# Fitting a minibinder to bacterial transketolase

The target comes from a bacterial transketolase, an enzyme that transfers two-carbon units between sugar phosphates. The site is largely helical, with a hydrophobic patch bordered by polar and acidic side chains.

Target sequence: MSDLVSKQDVMKELFKYFEADEKMVLLAGDMGFAVLDDFFKIPNRAYNIGINEQATVSFVAGMCMCGLKPIIYSQIPFITMRAFEQLRYDVNEHNLNVKIIGVGANDYFAQLGRSHCMGEDDIKLISILENILILSPTKENVSKAVREMIEHNGPVYMRSL

Starting minibinder, 88 residues: MEGEVVIIKANGKEYKARVMREFKLKSGKEFVVVKFLPGSEASDEYAGLLTVFALDKDGEIVLVNPKELSQEDQQEIQEVRQEVREEN

Computed backbone of the complex, before any changes:
Amino acid sequence: MSDLVSKQDVMKELFKYFEADEKMVLLAGDMGFAVLDDFFKIPNRAYNIGINEQATVSFVAGMCMCGLKPIIYSQIPFITMRAFEQLRYDVNEHNLNVKIIGVGANDYFAQLGRSHCMGEDDIKLISILENILILSPTKENVSKAVREMIEHNGPVYMRSL
Amino acid sequence: MEGEVVIIKANGKEYKARVMREFKLKSGKEFVVVKFLPGSEASDEYAGLLTVFALDKDGEIVLVNPKELSQEDQQEIQEVRQEVREEN
């Protein structure tokens, strides 16, 4: 069984693109500040969305229309289950060019209780949405996977621990 | 502005949209929910999509700046957007 990559390794790779491309915008849930410190040092490029994943998906279309490249960073149950309606009707149906980094895969946050755990049910749920590319990178291929996510013209859901 | 068709200019493109709801938050900040309409190659891609934009002090439609929104502001916006979706 492959080792699913950590959120730290994903975001370290992603920051290389983020630093080089002024159009990239990070929309982060109320979490992960140590992982995201470098992102928040760049003015007006990273935003804390708190617990409002549903509202954030609603803003993403406007950002895409303005030529921005939104990236949502949030815990898997909150961005997949809680916001599923928005992912279905806004992201999937209109093939929005938004990238989603889901953290806490495979019960990684079991110590925080069932609300933070989906096992692999996030894959089943997102698989219903046929336009969303699902990536499950490992330590060995994280650089290639992040590049694939950024270069993909359409929505991507990348899983991480 | 509710019911009106407007042209939203973004990234060198023009998007035709209908204003579905104009609303003000408890904070006093003003927003619109728009539904994109067909009418150009750029606009056809998003036709039917409901999107939220802010209104600036001059009444111009501008991109929402999340830095300026409290969590309560964001929740109020989501509630209005959901009402519009359920009505249409």
């Amino acid at each position: 069984m492959s080792d699913l990559v950590s959120k730290q390794d994903v975001m370290k790779e992603l920051f290389k693109y983020f630093e080089a491309d002024e159009k990239m915008v990070l929309l982060a849930g109320d979490m992960g500040f140590a992982v995201l410190d470098d992102f928040f040092k760049i003015p007006n490029r990273a935003y804390n969305i708190g617990i409002n994943e549903q509202a954030t998906v609603s803003f993403v279309a406007g950002m895409c229309m303005c030529g921005l490249k939104p990236i949502i960073y949030s815990q898997i149950p909150f961005i997949t289950m809680r916001a599923f309606e928005q992912l279905r009707y806004d992201v999937n149906e209109h093939n929005l060019n938004v990238k989603i980094i889901g953290v806490g895969a495979n019960d990684y946050f079991a110590q925080l209780g069932r609300s933070h755990c989906m096992g692999e049910d996030d894959i089943k749920l997102i698989s219903i949405l046929e336009n969303i590319l699902i990536l499950s990178p490992t330590k060995e291929n994280v650089s290639k996977a992040v590049r694939e996510m950024i270069e993909h013209n359409g929505p991507v859901y990348m899983r991480s621990l | 502005m509710e019911g009106e068709v407007v042209i939203i200019k973004a990234n060198g493109k023009e998007y035709k949209a209908r204003v579905m709801r104009e609303f003000k938050l408890k904070s006093g900040k003003e927003f619109v929910v728009v539904k994109f309409l067909p009418g150009s190659e750029a606009s056809d891609e998003y036709a039917g999509l409901l999107t939220v934009f802010a209104l600036d002090k001059d009444g111009e439609i501008v991109l929402v700046n999340p830095k300026e929104l409290s969590q309560e502001d964001q929740q109020e916006i989501q509630e209005v957007r959901q009402e519009v979706r359920e009505e249409n």

Every structure and outcome here comes from computer prediction, and none is measured in an experiment. Each variant is made from the parent sequence, the best binder so far, and compared with it.

## The binder's sheet and its flanks

What happens with L49A and P66A, when Leu49 touches target Ala61, Asp90 and His94, and Pro66 touches target Tyr47 and Met63? The pair is predicted to diminish binding greatly. Of those target partners only His94 remains, although Ala49 finds Met65 and Ala66 finds Phe59. Lost packing is the likely cost, but the two edits cannot be separated.

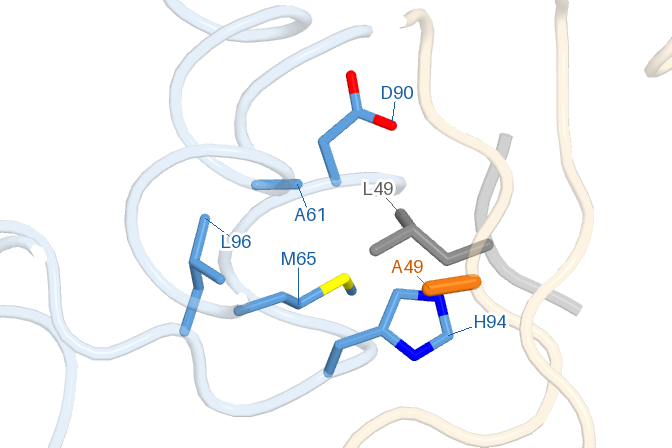
L49A, with the old side chain gray, the new one orange, and target residues including Ala61, Asp90 and His94 blue. In every panel, a dashed line is a polar contact in that particular model; only those that persist from model to model count as bonds in the text.

Binder Phe36 rests on target Met65, and binder Leu69 on target Phe59, so how do F36Y and L69F fare? This variant ranks worse. Tyr36 keeps its partner while Phe69 has no steady contact, which casts suspicion on the latter.

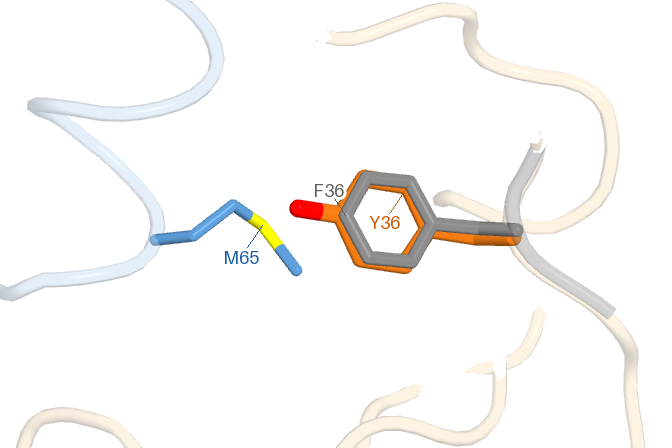
F36Y beside target Met65.

What about T51W, where the threonine only grazes target Ser58, Ala61 and Gly62? It is expected to reduce affinity. Trp51 meets Ala61, but binder Phe53 loses target Gly62 and binder Leu63 loses target Met63. The bulky ring may wedge the surfaces apart.

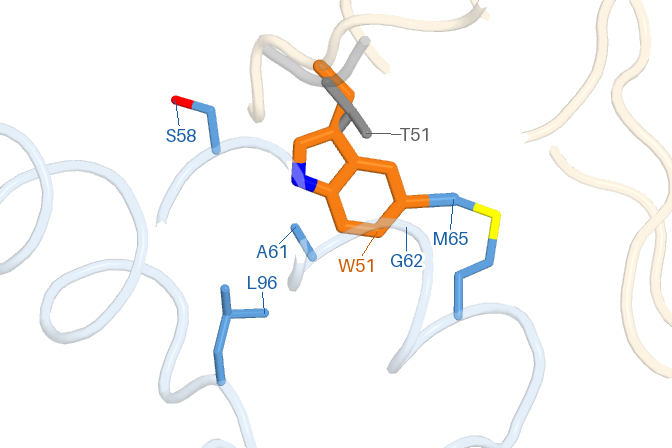
T51W near target Ser58, Ala61 and Gly62.

Binder Gln82 hydrogen-bonds to target Glu85; what does Q82Y do? The edit is predicted to diminish binding. Tyr82 hardly reaches the glutamate, and binder Ile77 leaves target Phe59. The missing hydrogen bond is a plausible cause.

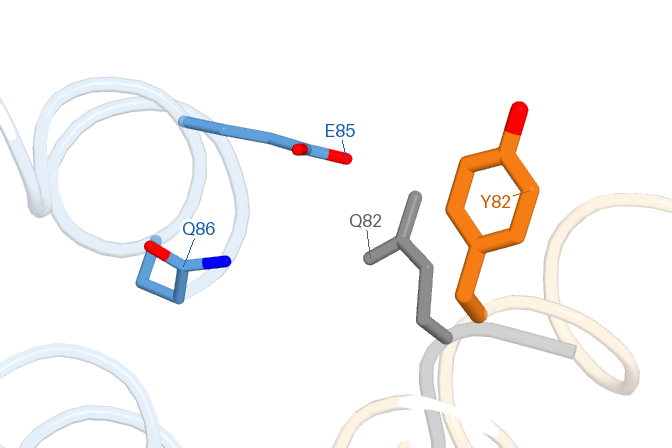
Q82Y with target Glu85 and Gln86.

Binder Leu49 touches target Ala61, Asp90 and His94, binder Phe53 covers target Gly62, and binder Arg85 forms salt bridges with target Glu85 and Asp90. What follows from L49Y, F53N and R85M together? The variant ranks far worse. Its placement on the target is too uncertain for contacts to explain why.

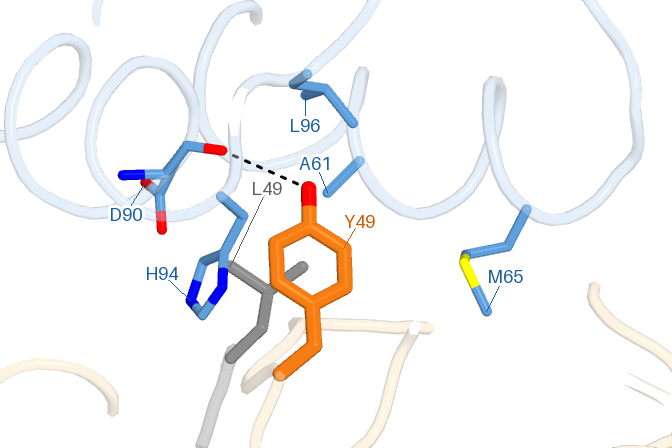
L49Y near target Ala61, Asp90 and His94.

How does L69H alone fare, replacing the leucine against target Phe59? Affinity is expected to fall. Like phenylalanine before it, His69 finds no stable partner, suggesting that leucine fits here more easily than either ring.

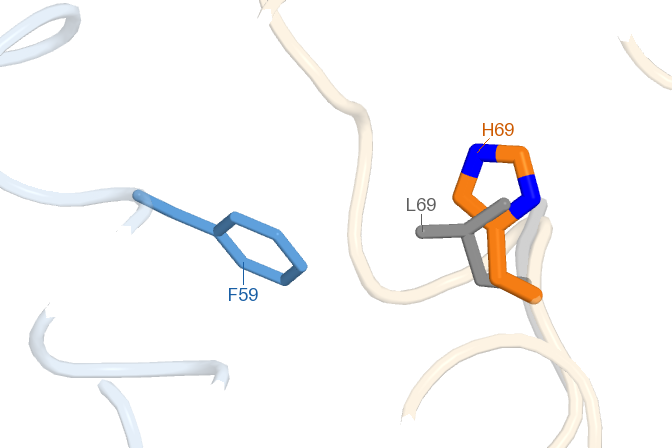
L69H beside target Phe59.

Does Q71N matter, given that the glutamine just brushes target Gly50, Ile51 and Asn52? The ranking hardly moves. Asn71 hydrogen-bonds to Asn52, but such a bond may do little more than replace one with water.

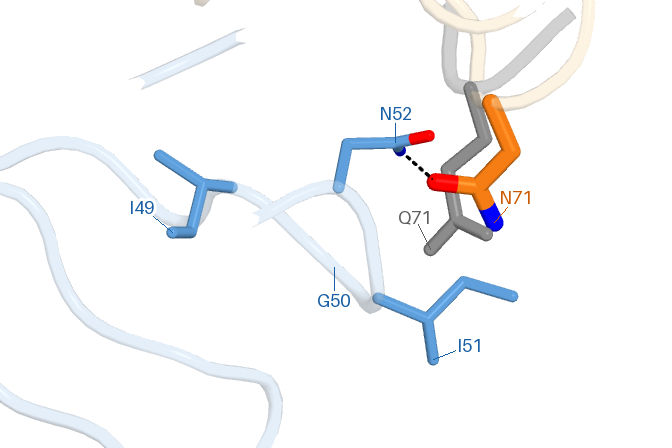
Q71N with target Gly50, Ile51 and Asn52.

And Y46V, which removes a ring lying against target Met65 and Leu96? Predicted binding stays about the same, and the starting design remains the parent sequence. Val46 retains only Met65, and binder Arg85 loses its bridge to target Glu85. A new contact between binder Thr51 and target Ala61 may partly compensate.

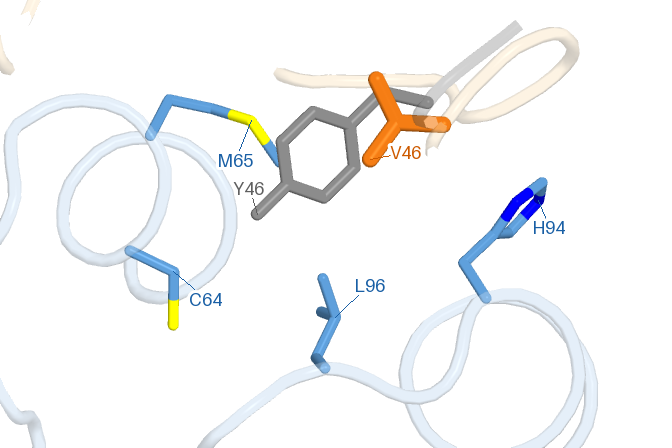
Y46V near target Met65 and Leu96.

What does F53W do where the phenylalanine lies over target Gly62? It is predicted to boost binding and enters the parent sequence. Trp53 keeps Gly62 and extends to target Met65 and Cys66, while binder Gln74 gains target Phe59. Glycine has no side chain, so it probably leaves a hollow that the broader ring covers well.

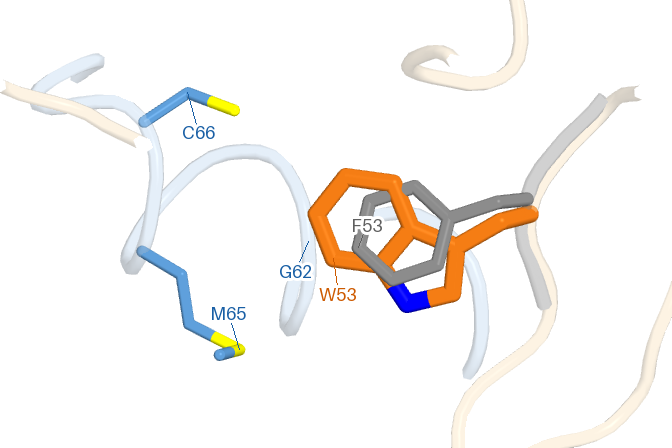
F53W with target Gly62, Met65 and Cys66.

Binder Glu45 skims target His94, and binder Leu49 now touches target Asp90 and His94; what comes of E45F with L49A? A large reduction in affinity is expected. Phe45 makes only glancing contact, and Ala49 keeps just His94. Both variants containing Ala49 fare badly, hinting that alanine is too small, though neither tests it alone.

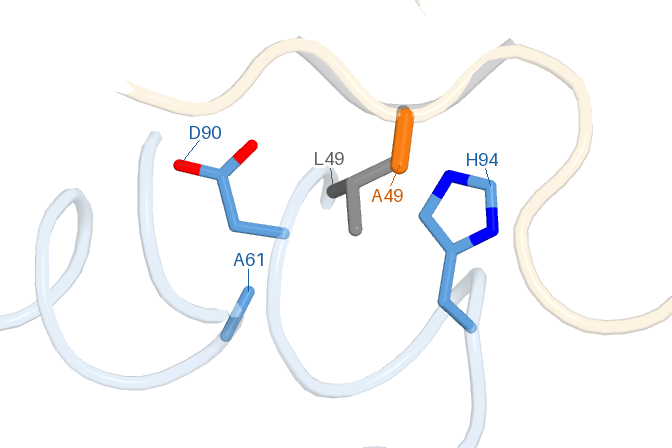
L49A near target Ala61, Asp90 and His94.

## The second helix and the loop before it

Binder Val64 touches target Phe59, binder Gln74 touches target Asn52 and Phe59, and binder Arg81 hydrogen-bonds to target Ser58 and pairs with target Asp90. Where do V64I, Q74F and R81H lead? The variant ranks better, and all three edits carry forward.

Ile64 stays on Phe59, Phe74 spreads across target Ile49, Asn52, Ala55 and Phe59, and His81 touches Ser58 without arginine's hydrogen bond or salt bridge. Binder Val52 gains a backbone-to-backbone hydrogen bond with Ser58, while binder Leu69 and Ile77 leave Phe59. Aromatic packing and a closer backbone may outweigh the losses, but the credit belongs to the group.

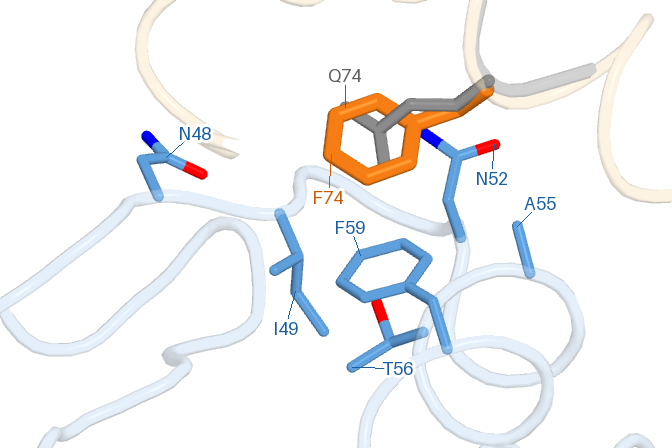
Q74F among target Ile49, Asn52, Ala55 and Phe59.

What of K67F and Q78N, when Lys67 lies along target Tyr47 and Gln78 meets target Gln54 and Ala55? Together they are predicted to diminish binding sharply. Phe67 touches target Asn44 as well as Tyr47, but Asn78 loses Gln54, and binder Val52 loses its backbone bond. The pair may shift how the binder sits.

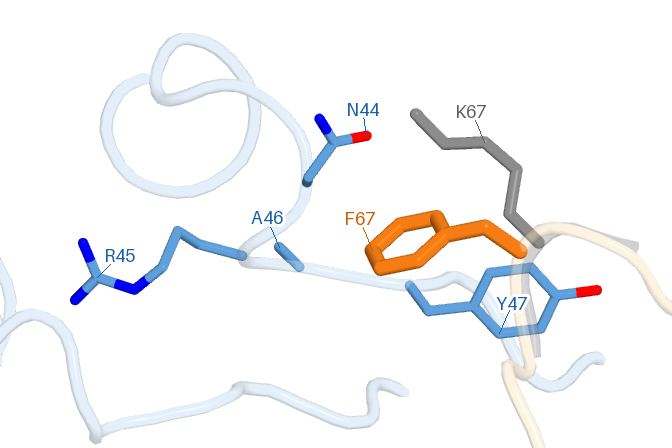
K67F beside target Asn44 and Tyr47.

Binder Leu25 has no steady partner, whereas binder Leu63 touches target Gly62, Met63 and Cys66; how do L25T and L63Y compare? They are expected to enhance affinity, and both join the parent sequence. Tyr63 adds target Leu68, binder Thr51 and Gln78 gain hydrogen bonds to the target, and binder Leu69 returns to target Phe59. Thr25 still lacks a partner, so tyrosine's longer reach is the likelier explanation, though it is not tested separately.

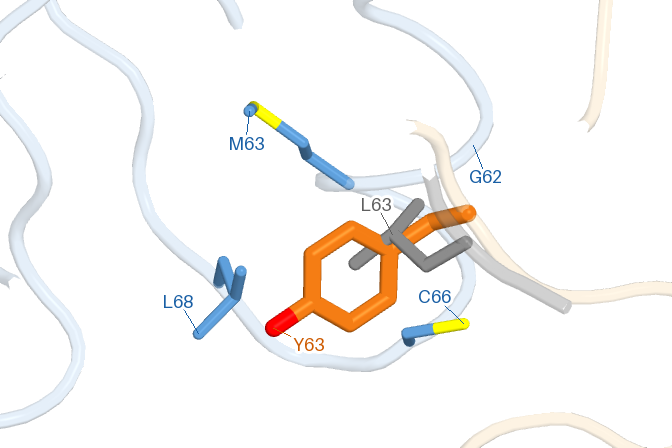
L63Y with target Gly62, Met63, Cys66 and Leu68.

## The rim and the fourth strand

What changes with N11D and L49I, where Asn11 meets target Cys66 and Gly67, and Leu49 meets target Asp90 and His94? The variant ranks about level and is not kept. Asp11 holds the same partners, and Ile49 keeps only His94. Aliphatic bulk may matter more here than touching Asp90.

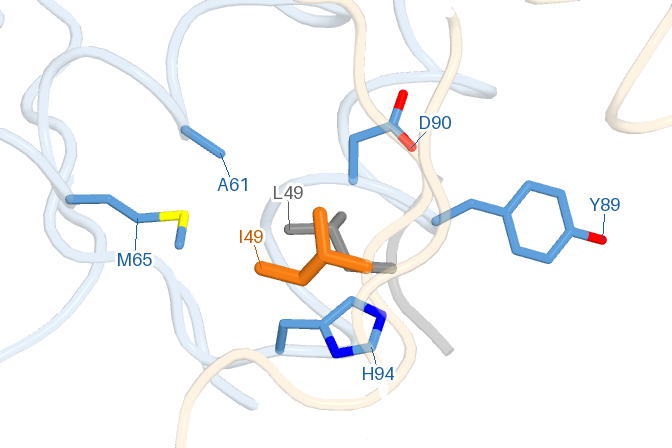
L49I near target Tyr89, Asp90 and His94.

Binder Asn11 touches target Cys66 and Gly67, binder Phe74 covers the patch around target Ala55, and binder Arg85 bridges target Glu85 and Asp90 while leaning on target Tyr89. What do N11V, F74L and R85N bring? The combination ranks worse. Val11 loses Gly67, Leu74 keeps the ring's partners, and Asn85 offers only a hydrogen bond to Glu85, which binder Gln82 releases. Removing a positive charge beside acidic residues plausibly contributes.

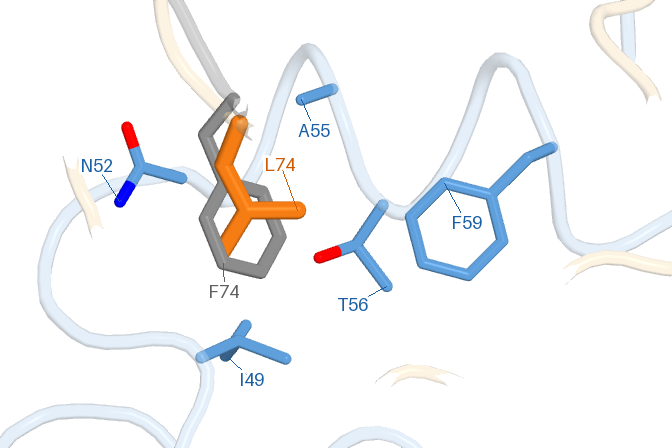
F74L among target Ile49, Asn52, Ala55 and Phe59.

Binder Tyr15 and Tyr46 both touch target Met65, the latter also reaching target Leu96; what happens with Y15I and Y46M? Expected affinity is essentially unchanged, so the parent sequence stands. Both replacements preserve those contacts, and Met46 adds target His94. This edge apparently does not require the rings.

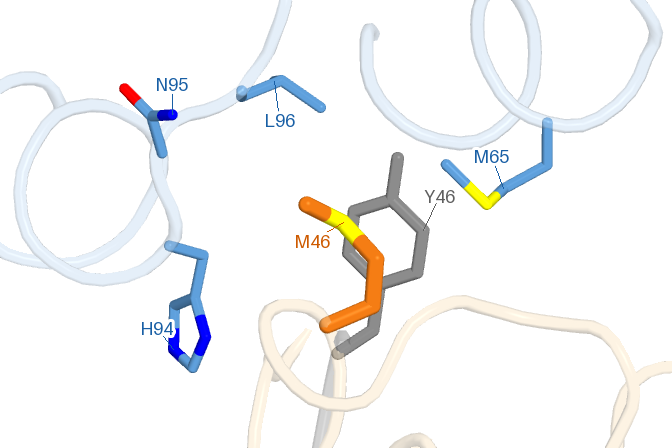
Y46M with target Met65, His94 and Leu96.

Now that binder Thr51 hydrogen-bonds to the backbone of target Ser58, what does T51S do? It ranks about the same and is not adopted. Ser51 only brushes target Ser58, Ala61 and Gly62, suggesting that small size matters more than this bond.

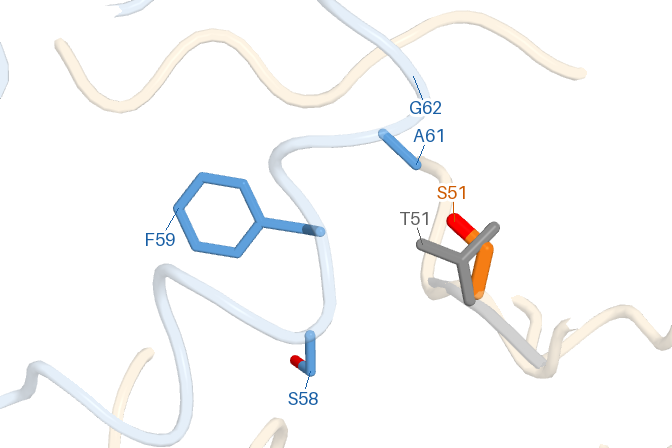
T51S near target Ser58, Ala61 and Gly62.

And if T51I replaces that same threonine, while I64M changes the isoleucine against target Phe59? Predicted binding is greatly diminished. Ile51 touches target Ala61 and Met65, and Met64 keeps Phe59, but binder Val52 loses its backbone bond and binder Tyr63 loses target Gly62. As with tryptophan, bulk at binder position 51 may prevent a close approach, although Met64 could share the blame.

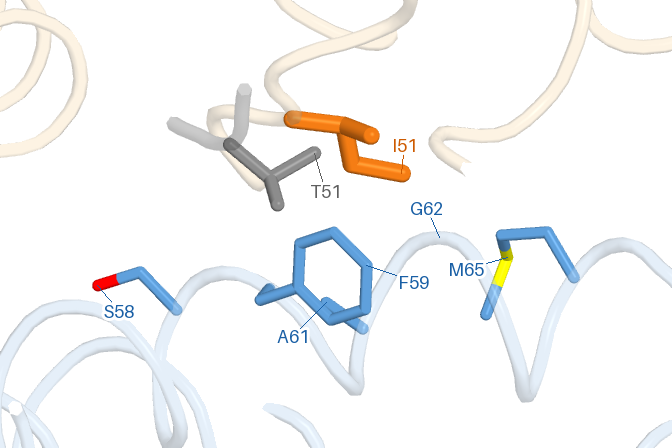
T51I near target Ser58, Ala61, Gly62 and Met65.

## The whole interface

The best design carries L25T, F53W, L63Y, V64I, Q74F and R81H, and ranks far better than the start, with a confidently predicted interface.

Final sequence: MEGEVVIIKANGKEYKARVMREFKTKSGKEFVVVKFLPGSEASDEYAGLLTVWALDKDGEIVYINPKELSQEDFQEIQEVHQEVREEN

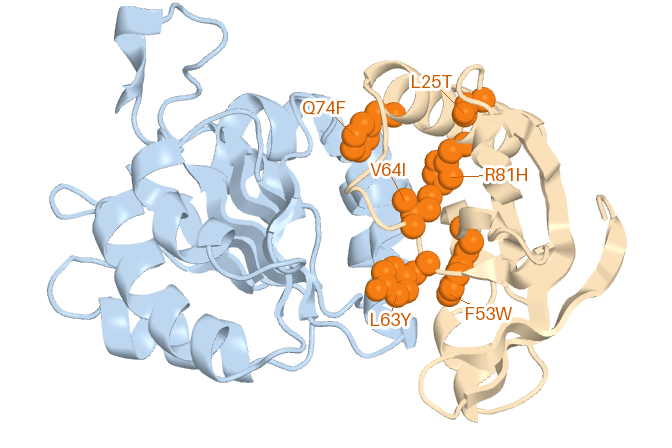
The final complex, with the target pale blue, the binder pale orange, and side chains that differ from the start as orange spheres.

What, then, does this target want? The predictions favor broad aromatic side chains over its helical surface. The clearest case is binder Trp53 on target Gly62, Met65 and Cys66. Binder Tyr63, reaching target Leu68, and binder Phe74, against target Ala55 and Phe59, have support only from combined edits.

Around those rings, the predictions favor a binder with leucine or isoleucine at 49, leucine at 69, and threonine or serine at 51, beside the backbone bond from Val52 to target Ser58. They also favor binder Gln82 facing target Glu85 and, less certainly, binder Arg85 at the acidic patch and binder Gln78 at target Gln54. Binder positions 15, 46 and 71 tolerate the substitutions tried. The changes to avoid appear to be bulk at 51, rings at 69 or 82, and alanine at 49.